User: The target is a methyltransferase family protein from Paenibacillus taihuensis: MKAMYRNIHRVLKTGGYSVMFDVHPFMRPFSGEAGTLEVVKPYDKTGPIGDVPRYRWRVQDFVNAIVSSGLSLARLEEMYAVDGTFWVDESDDDVKQPSQAELDSYCDWKSNPLAALPQWLAVRSVK

The starting design is a 66-residue minibinder: SLAEAFELFLKVKGDTLRSREMVRKAYEFIKDVIPEDANLEYVEDDEDDYPIFISEDGNFILLLGR

Backbone model:
């Protein structure tokens, strides 16, 4: 993370913008199945995860990497999914696709507790 | 262009309902900052697995996670 933002700082012109958009880190501790809050890892287990490996950075990891690189944090937004397709598993052709009623329920936090938390993180930095 | 960068992102990282939602939300966040006609070059960052798009004029960098 820090090395990536150091490289971004080096490449940008003065007054240039860097924008990052990712799945919100608050989604990562959970299985991601709509309707459940099954925790599958701690929030602070950022990685390496698996053999590739993968990283699941926290909000603070993005902010701290930006600041330590010499970039200024211009804007941070926490956003919610537009519709229930955020939670649809398309990786298995045999998985039954949800009805429109099920998709609508995925955005109702009383039916899907994951919808009470933001799904997207967006961060704008400036040199 | 931004549209070309997003289509390349979908091609490289997977064209799913979620990744299309991500592209729509990202566009809402960046449209006031990165010009629609910006010429963006794709660069993959293997260390953090982030697709990186860099404008040829050095004014803009876009990172799209998944």
């Amino acid at each position: 993370m820090k090395a990536m933002y150091r490289n971004i700082h080096r490449v940008l012109k003065t007054g240039g913008y860097s924008v990052m958009f990712d799945v919100h880190p608050f989604m990562r501790p959970f299985s991601g199945e709509a309707g459940t809050l099954e925790v599958v890892k701690p929030y602070d287990k950022t990685g390496p995860i698996g053999d590739v490996p993968r990283y699941r950075w926290r909000v603070q990891d993005f902010v701290n990497a930006i600041v330590s690189s010499g970039l200024s944090l211009a804007r941070l937004e926490e956003m919610y999914a537009v519709d229930g397709t955020f939670w649809v598993d398309e990786s298995d052709d045999d998985v039954k696709q949800p009805s429109q009623a099920e998709l609508d329920s995925y955005c109702d936090w009383k039916s899907n507790p994951l919808a009470a938390l933001p799904q997207w993180l967006a961060v704008r930095s400036v040199k | 262009s931004l549209a070309e960068a997003f289509e390349l992102f979908l091609k490289v990282k997977g064209d799913t309902l979620r990744s299309r939602e991500m592209v729509r939300k990202a566009y809402e966040f960046i449209k006031d900052v990165i010009p629609e006609d910006a010429n963006l070059e794709y660069v993959e960052d293997d260390e953090d697995d982030y697709p990186i798009f860099i404008s040829e004029d050095g004014n803009f960098i876009l990172l799209l996670g998944r």

Where do they meet?

Advisor: The binder's third strand pairs with the target strand running through Tyr17, Val19 and Phe21, beside a target helix bearing Met4 and Ile8. The binder's second helix lies across target Phe21, Trp120 and the loop around Val82. All structures and binding changes here are computed predictions, with no laboratory measurement behind them.

User: What does Asn59Leu + Leu62Tyr do to the starting design?

Advisor: It is predicted to be severely damaging. Originally, loop residue Asn59 forms a backbone hydrogen bond with target Tyr17, and strand residue Leu62 touches target Val19. Afterwards the model cannot place the binder reliably, so the contacts offer no explanation.

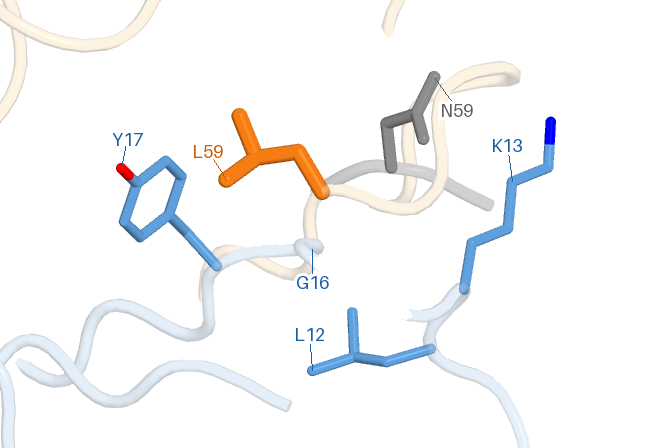
Asn59Leu near target Lys13 and Tyr17, with the old side chain gray, the new one orange and target residues blue. Each close-up shows one of several predicted models, with close polar atoms joined by dashes; the text follows the consensus of the predictions, so the two can differ.

User: And Ala26Ile + Tyr50Asn?

Advisor: This pair is predicted to be damaging. Helix position 26 touches target Phe21 either way. On the second strand, Tyr50 rests against target Met4, Met20 and Phe62 and hydrogen-bonds to Asp22, whereas the smaller Asn makes no lasting contact. Losing the ring is a plausible cause.

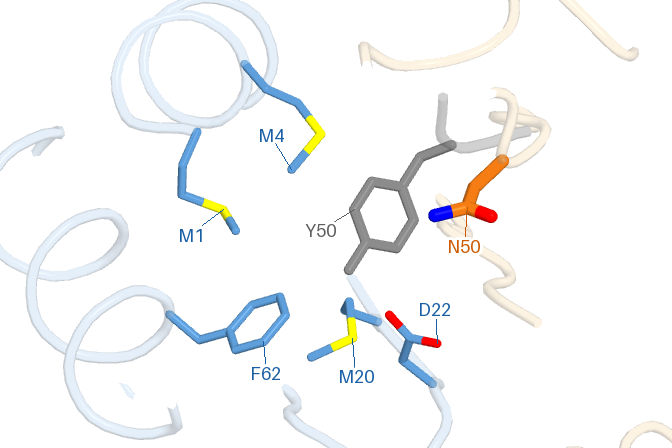
Tyr50Asn beside target Met4, Met20, Asp22 and Phe62.

User: How does Arg18Gln + Ile30Trp fare?

Advisor: It is predicted to be damaging. In the helix, Gln18 hydrogen-bonds to the backbone of target Phe86 but lacks arginine's contact with Trp120. Trp30 reaches beyond target Val19 to Val123 and Arg124, while binder Phe29 loses those same partners, suggesting that the bulky ring displaces its neighbour.

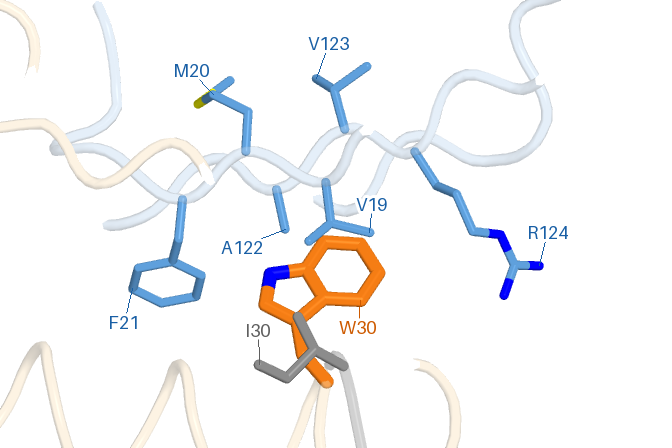
Ile30Trp among target Val19, Met20, Ala122, Val123 and Arg124.

User: What about Met22Leu + Lys25Leu?

Advisor: These are predicted to be advantageous, giving the best design so far. Both helix positions stay against target Phe21 and Trp120, though 25 loses Met79. Leucine may suit this greasy surface better than charged lysine. Binder Phe29 also gains target Phe21, and binder Asp32 forms a salt bridge with target Arg124.

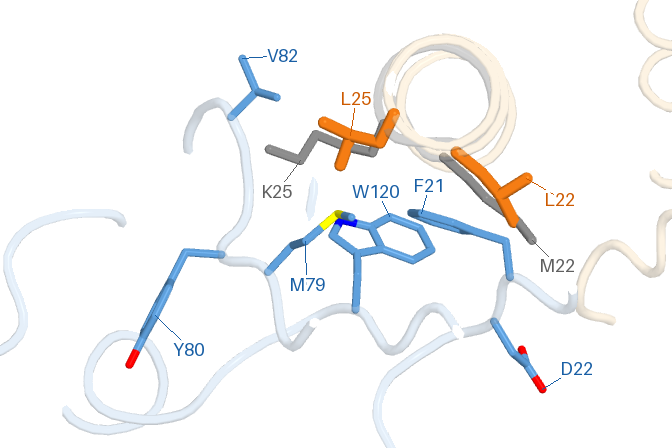
Lys25Leu and Met22Leu near target Phe21, Val82 and Trp120.

User: Building on that, Leu22Ile + Glu47Ile?

Advisor: The change is predicted to be damaging. Ile22 keeps leucine's partners, and loop position 47 only grazes the target either way. Binder Phe29 loses target Phe21, and binder Asp45 and Ile52 lose target Met4. Isoleucine's branching near the backbone may fit the helix less well.

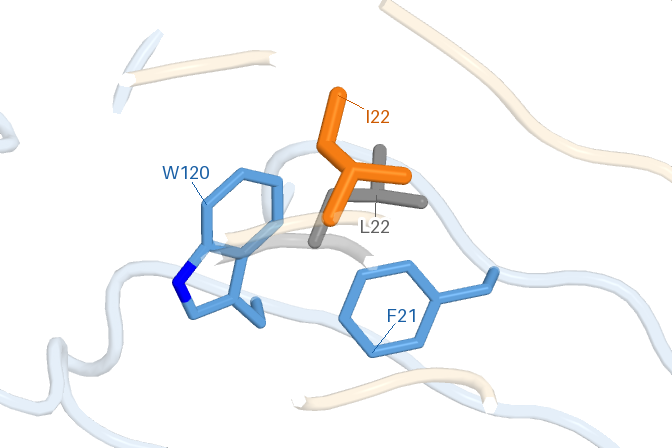
Leu22Ile against target Phe21 and Trp120.

User: Arg18Glu + Ile61Lys?

Advisor: Together they are predicted to be very damaging. Strand residue Ile61 nestles among target Ile8, Val11 and Leu12. Lysine leaves that patch and the binder shifts, with position 61 pairing with target Val19 and Phe21 instead of Tyr17 and Val19. The patch probably disfavors a charge. Glu18 also loses arginine's hold on target Phe86.

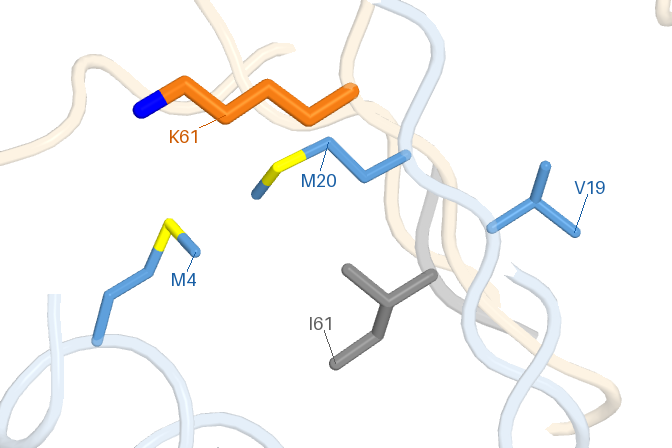
Ile61Lys near target Met4, Val19 and Met20, with the old binder laid onto the new pose.

User: What happens with Leu22Ala + Asp46Glu + Arg66Gln?

Advisor: This set is predicted to be advantageous and becomes the best design so far. Small Ala22 still touches target Phe21 and Trp120, and loop position 46 has no lasting contact before or after. Terminal Arg66 sits near target Arg54 and Arg56, so neutral Gln probably relieves repulsion. It also touches target Trp120 and bonds to Asp22 through its backbone. The individual contributions cannot be separated.

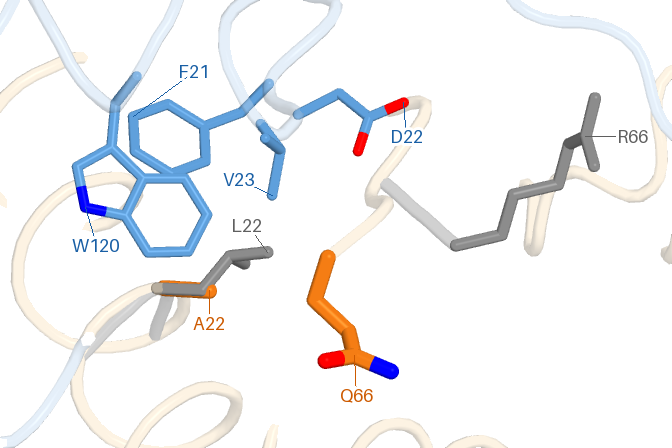
Arg66Gln and Leu22Ala near target Phe21, Asp22 and Trp120, with the old binder laid onto the new pose.

User: From there, Arg18Leu + Glu21Arg + Gln66Arg?

Advisor: That is predicted to be highly damaging. Helix residue Glu21 hydrogen-bonds to target Trp120 and the Val82 backbone. Arginine merely touches Val82, although its charge might seem to suit nearby target Asp83. Leu18 drops the hydrogen bond to target Phe86, and Arg66 leaves Trp120. The lost hydrogen bonds are likely contributors.

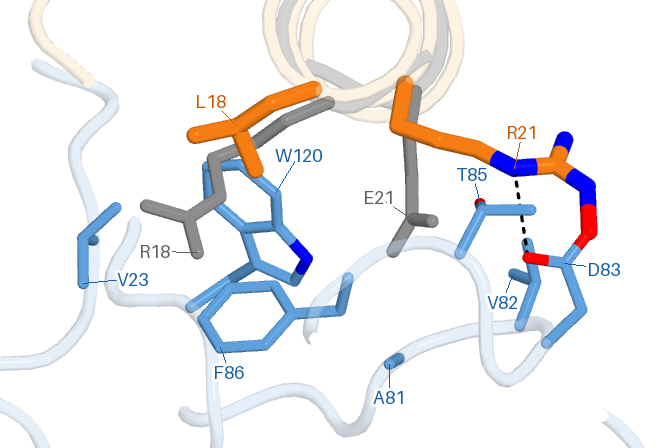
Glu21Arg and Arg18Leu near target Val82, Asp83, Phe86 and Trp120.

User: And Tyr50His + Leu63Phe + Gln66Ile?

Advisor: The trio is predicted to be severely damaging. His50 keeps the hydrogen bond to target Asp22 but loses Met4 and Phe62. Phe63 adds target Tyr5 and Val19 to leucine's partners, while Ile66 mirrors glutamine's contacts. Weaker packing at 50 or crowding at 63 could be responsible.

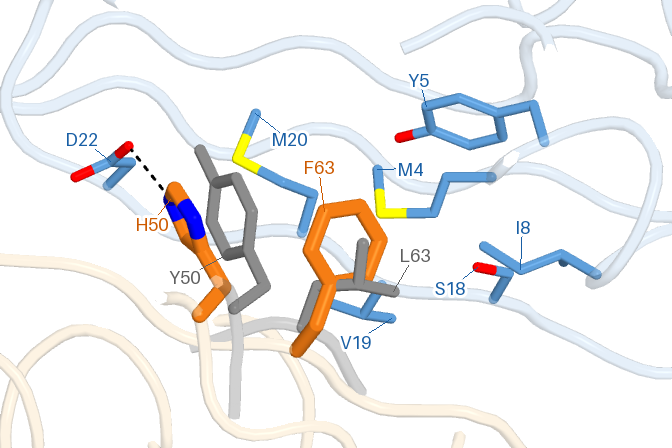
Leu63Phe and Tyr50His near target Met4, Tyr5, Ile8 and Asp22.

User: How about Leu17Pro + Glu21Leu?

Advisor: It is predicted to be damaging. Helix position 17 still touches target Thr85 and Glu90, but proline has no amide hydrogen and loses the backbone bond to Glu90. Leu21 rests on target Phe86 and Trp120 without glutamate's hydrogen bonds. Either loss could matter.

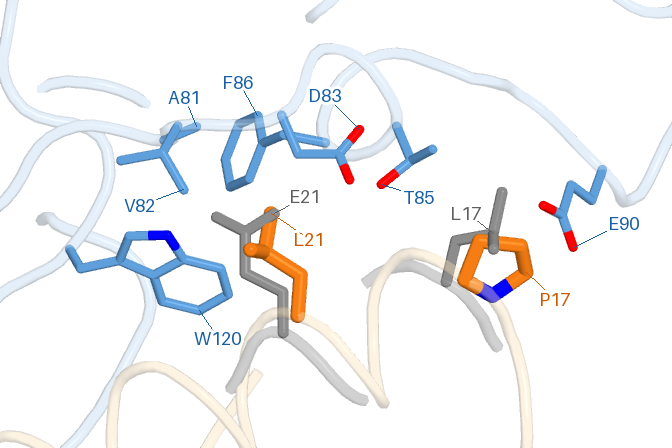
Glu21Leu and Leu17Pro near target Val82, Phe86, Glu90 and Trp120.

User: What does Arg24Ile + Asp48Asn do?

Advisor: The pair is predicted to be advantageous, making this the best design so far. In the helix, Arg24 only brushes target Val82, and Ile24 has no stable partner. Loop residue Asn48 keeps aspartate's contact with target Met4 and hydrogen bond to Trp57, but loses the bond to Met1. Binder Ile61 gains target Ser18. These small changes do not explain the improvement.

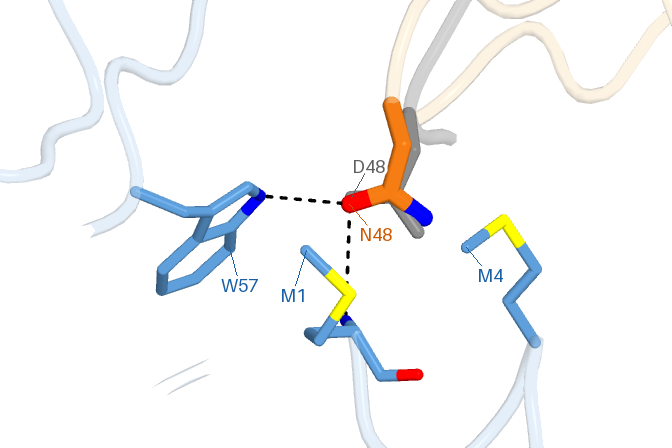
Asp48Asn beside target Met1, Met4 and Trp57.

User: On that background, Leu17Phe + Arg18Ile + Leu25Phe?

Advisor: They are predicted to be strongly damaging. Phe17 keeps leucine's contacts, while Ile18 loses the hydrogen bond to target Phe86. Phe25 adds target Met79, but binder Phe29 comes away from target Val19, Val123 and Arg124. The extra bulk may disturb how the helix sits.

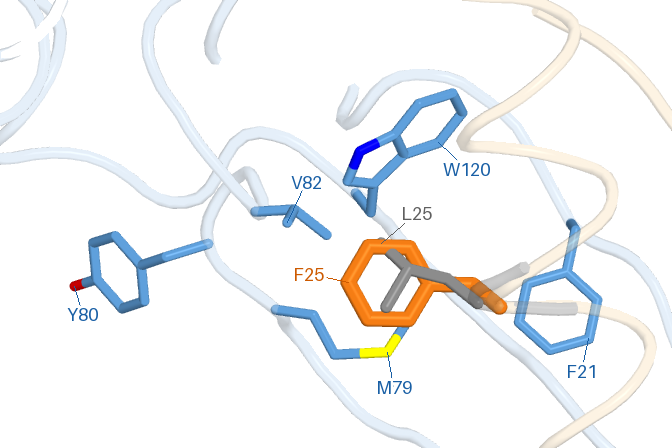
Leu25Phe among target Phe21, Met79, Val82 and Trp120.

User: Leu25Arg + Tyr50Phe?

Advisor: This is predicted to be damaging. Arg25 adds contact with target Met79 and a hydrogen bond to the Tyr80 backbone, but returns a charge to a hydrophobic surface. Phe50 preserves tyrosine's packing yet lacks the hydroxyl that bonds to target Asp22. Both may contribute.

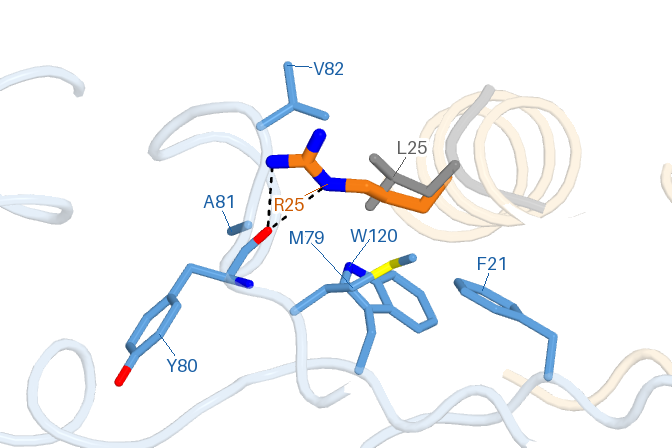
Leu25Arg near target Phe21, Met79, Tyr80 and Trp120.

User: What about Ile54Val + Asp57Thr + Phe60Gln?

Advisor: The combination is predicted to be damaging. Strand position 54 still just skims target Val11, and loop position 57 keeps its backbone bond to target Lys13. The likelier cause is on the third strand, where Phe60 covers target Tyr17 and Val19 and polar Gln hardly makes contact.

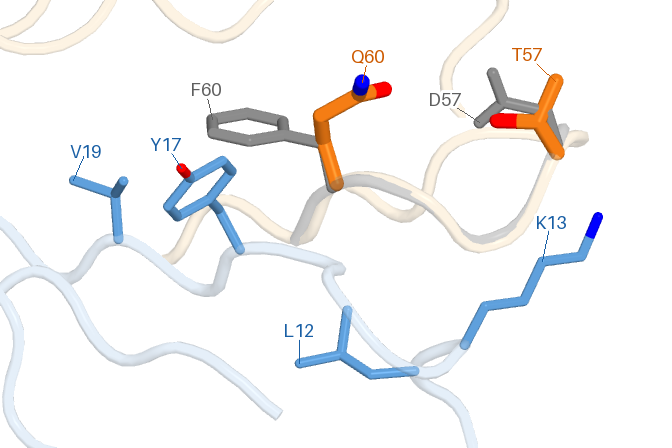
Phe60Gln and Asp57Thr near target Lys13, Tyr17 and Val19.

User: And Arg18Glu + Asp57Ser + Phe60Asn?

Advisor: These are predicted to be very damaging. Ser57 retains the backbone bond, but Asn60, like glutamine, gives up the packing on target Tyr17 and Val19. Glu18 touches target Trp120 but loses Phe86 altogether, which may compound the harm.

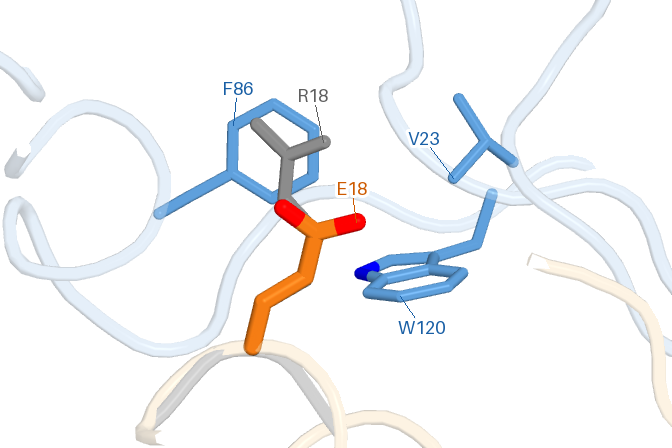
Arg18Glu near target Val23, Phe86 and Trp120.

User: How does Glu21Leu + Asn59Asp fare?

Advisor: It is predicted to be severely damaging. Asp59 keeps the backbone pairing with target Tyr17 and adds contact with Lys13. Leu21 moves toward target Thr85 and Phe86, abandoning the hydrogen bonds to Val82 and Trp120, which seems the more probable cause.

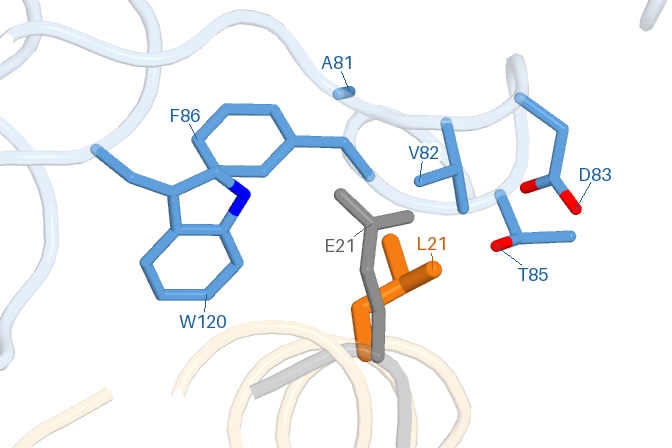
Glu21Leu near target Val82, Thr85, Phe86 and Trp120.

User: What about Glu21Leu + Asp32Glu?

Advisor: This too is predicted to be highly damaging. Loop residue Glu32 preserves the salt bridge to target Arg124. Leu21 touches target Val82, Phe86 and Trp120, but its side chain cannot accept hydrogen bonds. With so conservative a partner substitution, the result suggests that packing cannot replace those bonds.

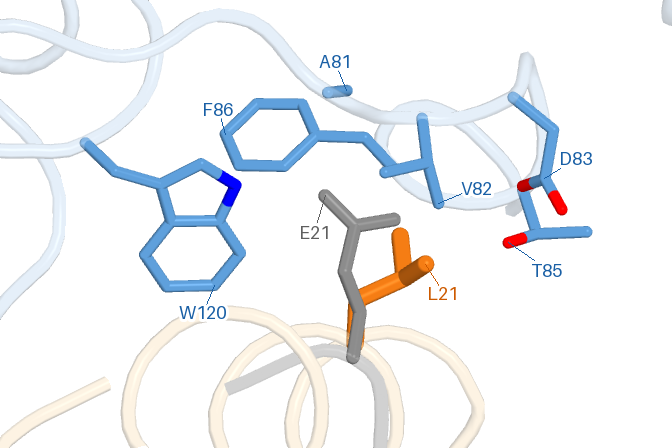
Glu21Leu beside target Val82, Asp83, Phe86 and Trp120.

User: And Glu21Phe + Leu25Val + Asp49Ile?

Advisor: The set is predicted to be severely damaging. It removes Glu21's hydrogen-bonding group, shortens Leu25 over target Phe21 and Trp120, and takes away the charge that strand residue Asp49 pairs with target Arg54. No dependable binding arrangement emerges, so the cause stays uncertain.

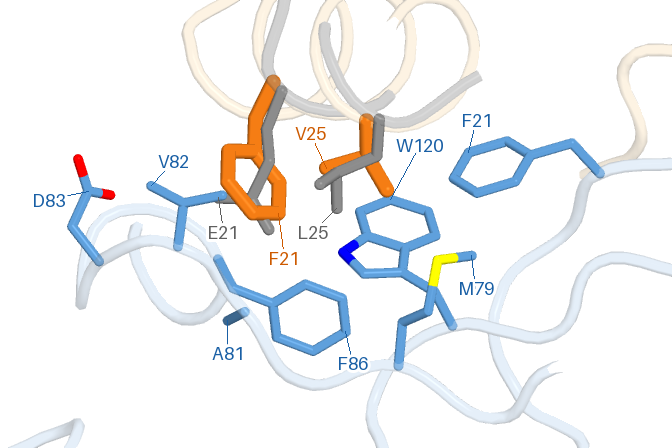
Glu21Phe and Leu25Val near target Phe21, Val82 and Trp120.

User: Which design is best overall?

Advisor: The one carrying Met22Ala + Arg24Ile + Lys25Leu + Asp46Glu + Asp48Asn + Arg66Gln, which has a confidently modelled interface and is predicted to bind far better than the start: SLAEAFELFLKVKGDTLRSREAVILAYEFIKDVIPEDANLEYVEDEENDYPIFISEDGNFILLLGQ

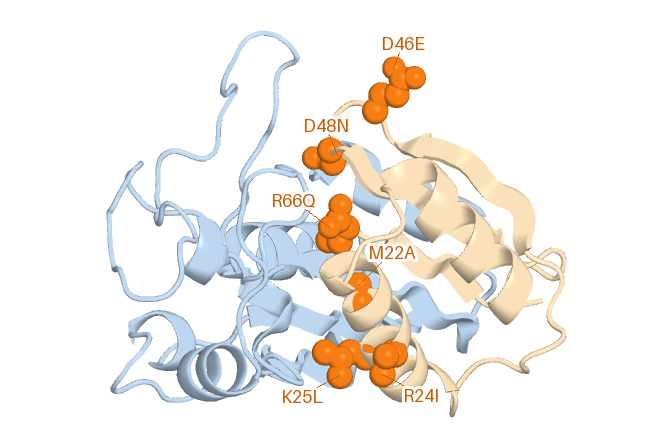
The whole final complex, with the target pale blue, the binder pale orange and side chains that differ from the start as orange spheres.

User: What does this target want from a binder?

Advisor: Substitutions come in groups here, so each preference is an inference. The predictions favor a strand paired with target Tyr17 to Phe21, with hydrophobic binder residues Phe60, Ile61 and Leu63 along it. Beside it, binder Tyr50 supplies both a ring for packing and a hydroxyl for target Asp22.

On the binder's helix, they favor Glu21 hydrogen-bonding to target Val82 and Trp120, Arg18 holding target Phe86, Ala22 and Leu25 over target Phe21 and Trp120, and room for Phe29 to reach target Val19 and Arg124. At the edges, binder Asp32 and Asp49 meet target arginines, and neutral Gln suits position 66.

They disfavor replacing binder Glu21, Arg18 or Tyr50, putting polar side chains at 60 or 61, a positive charge at 25 or 66, and bulky rings at 25, 30 or 63, even when these add contacts.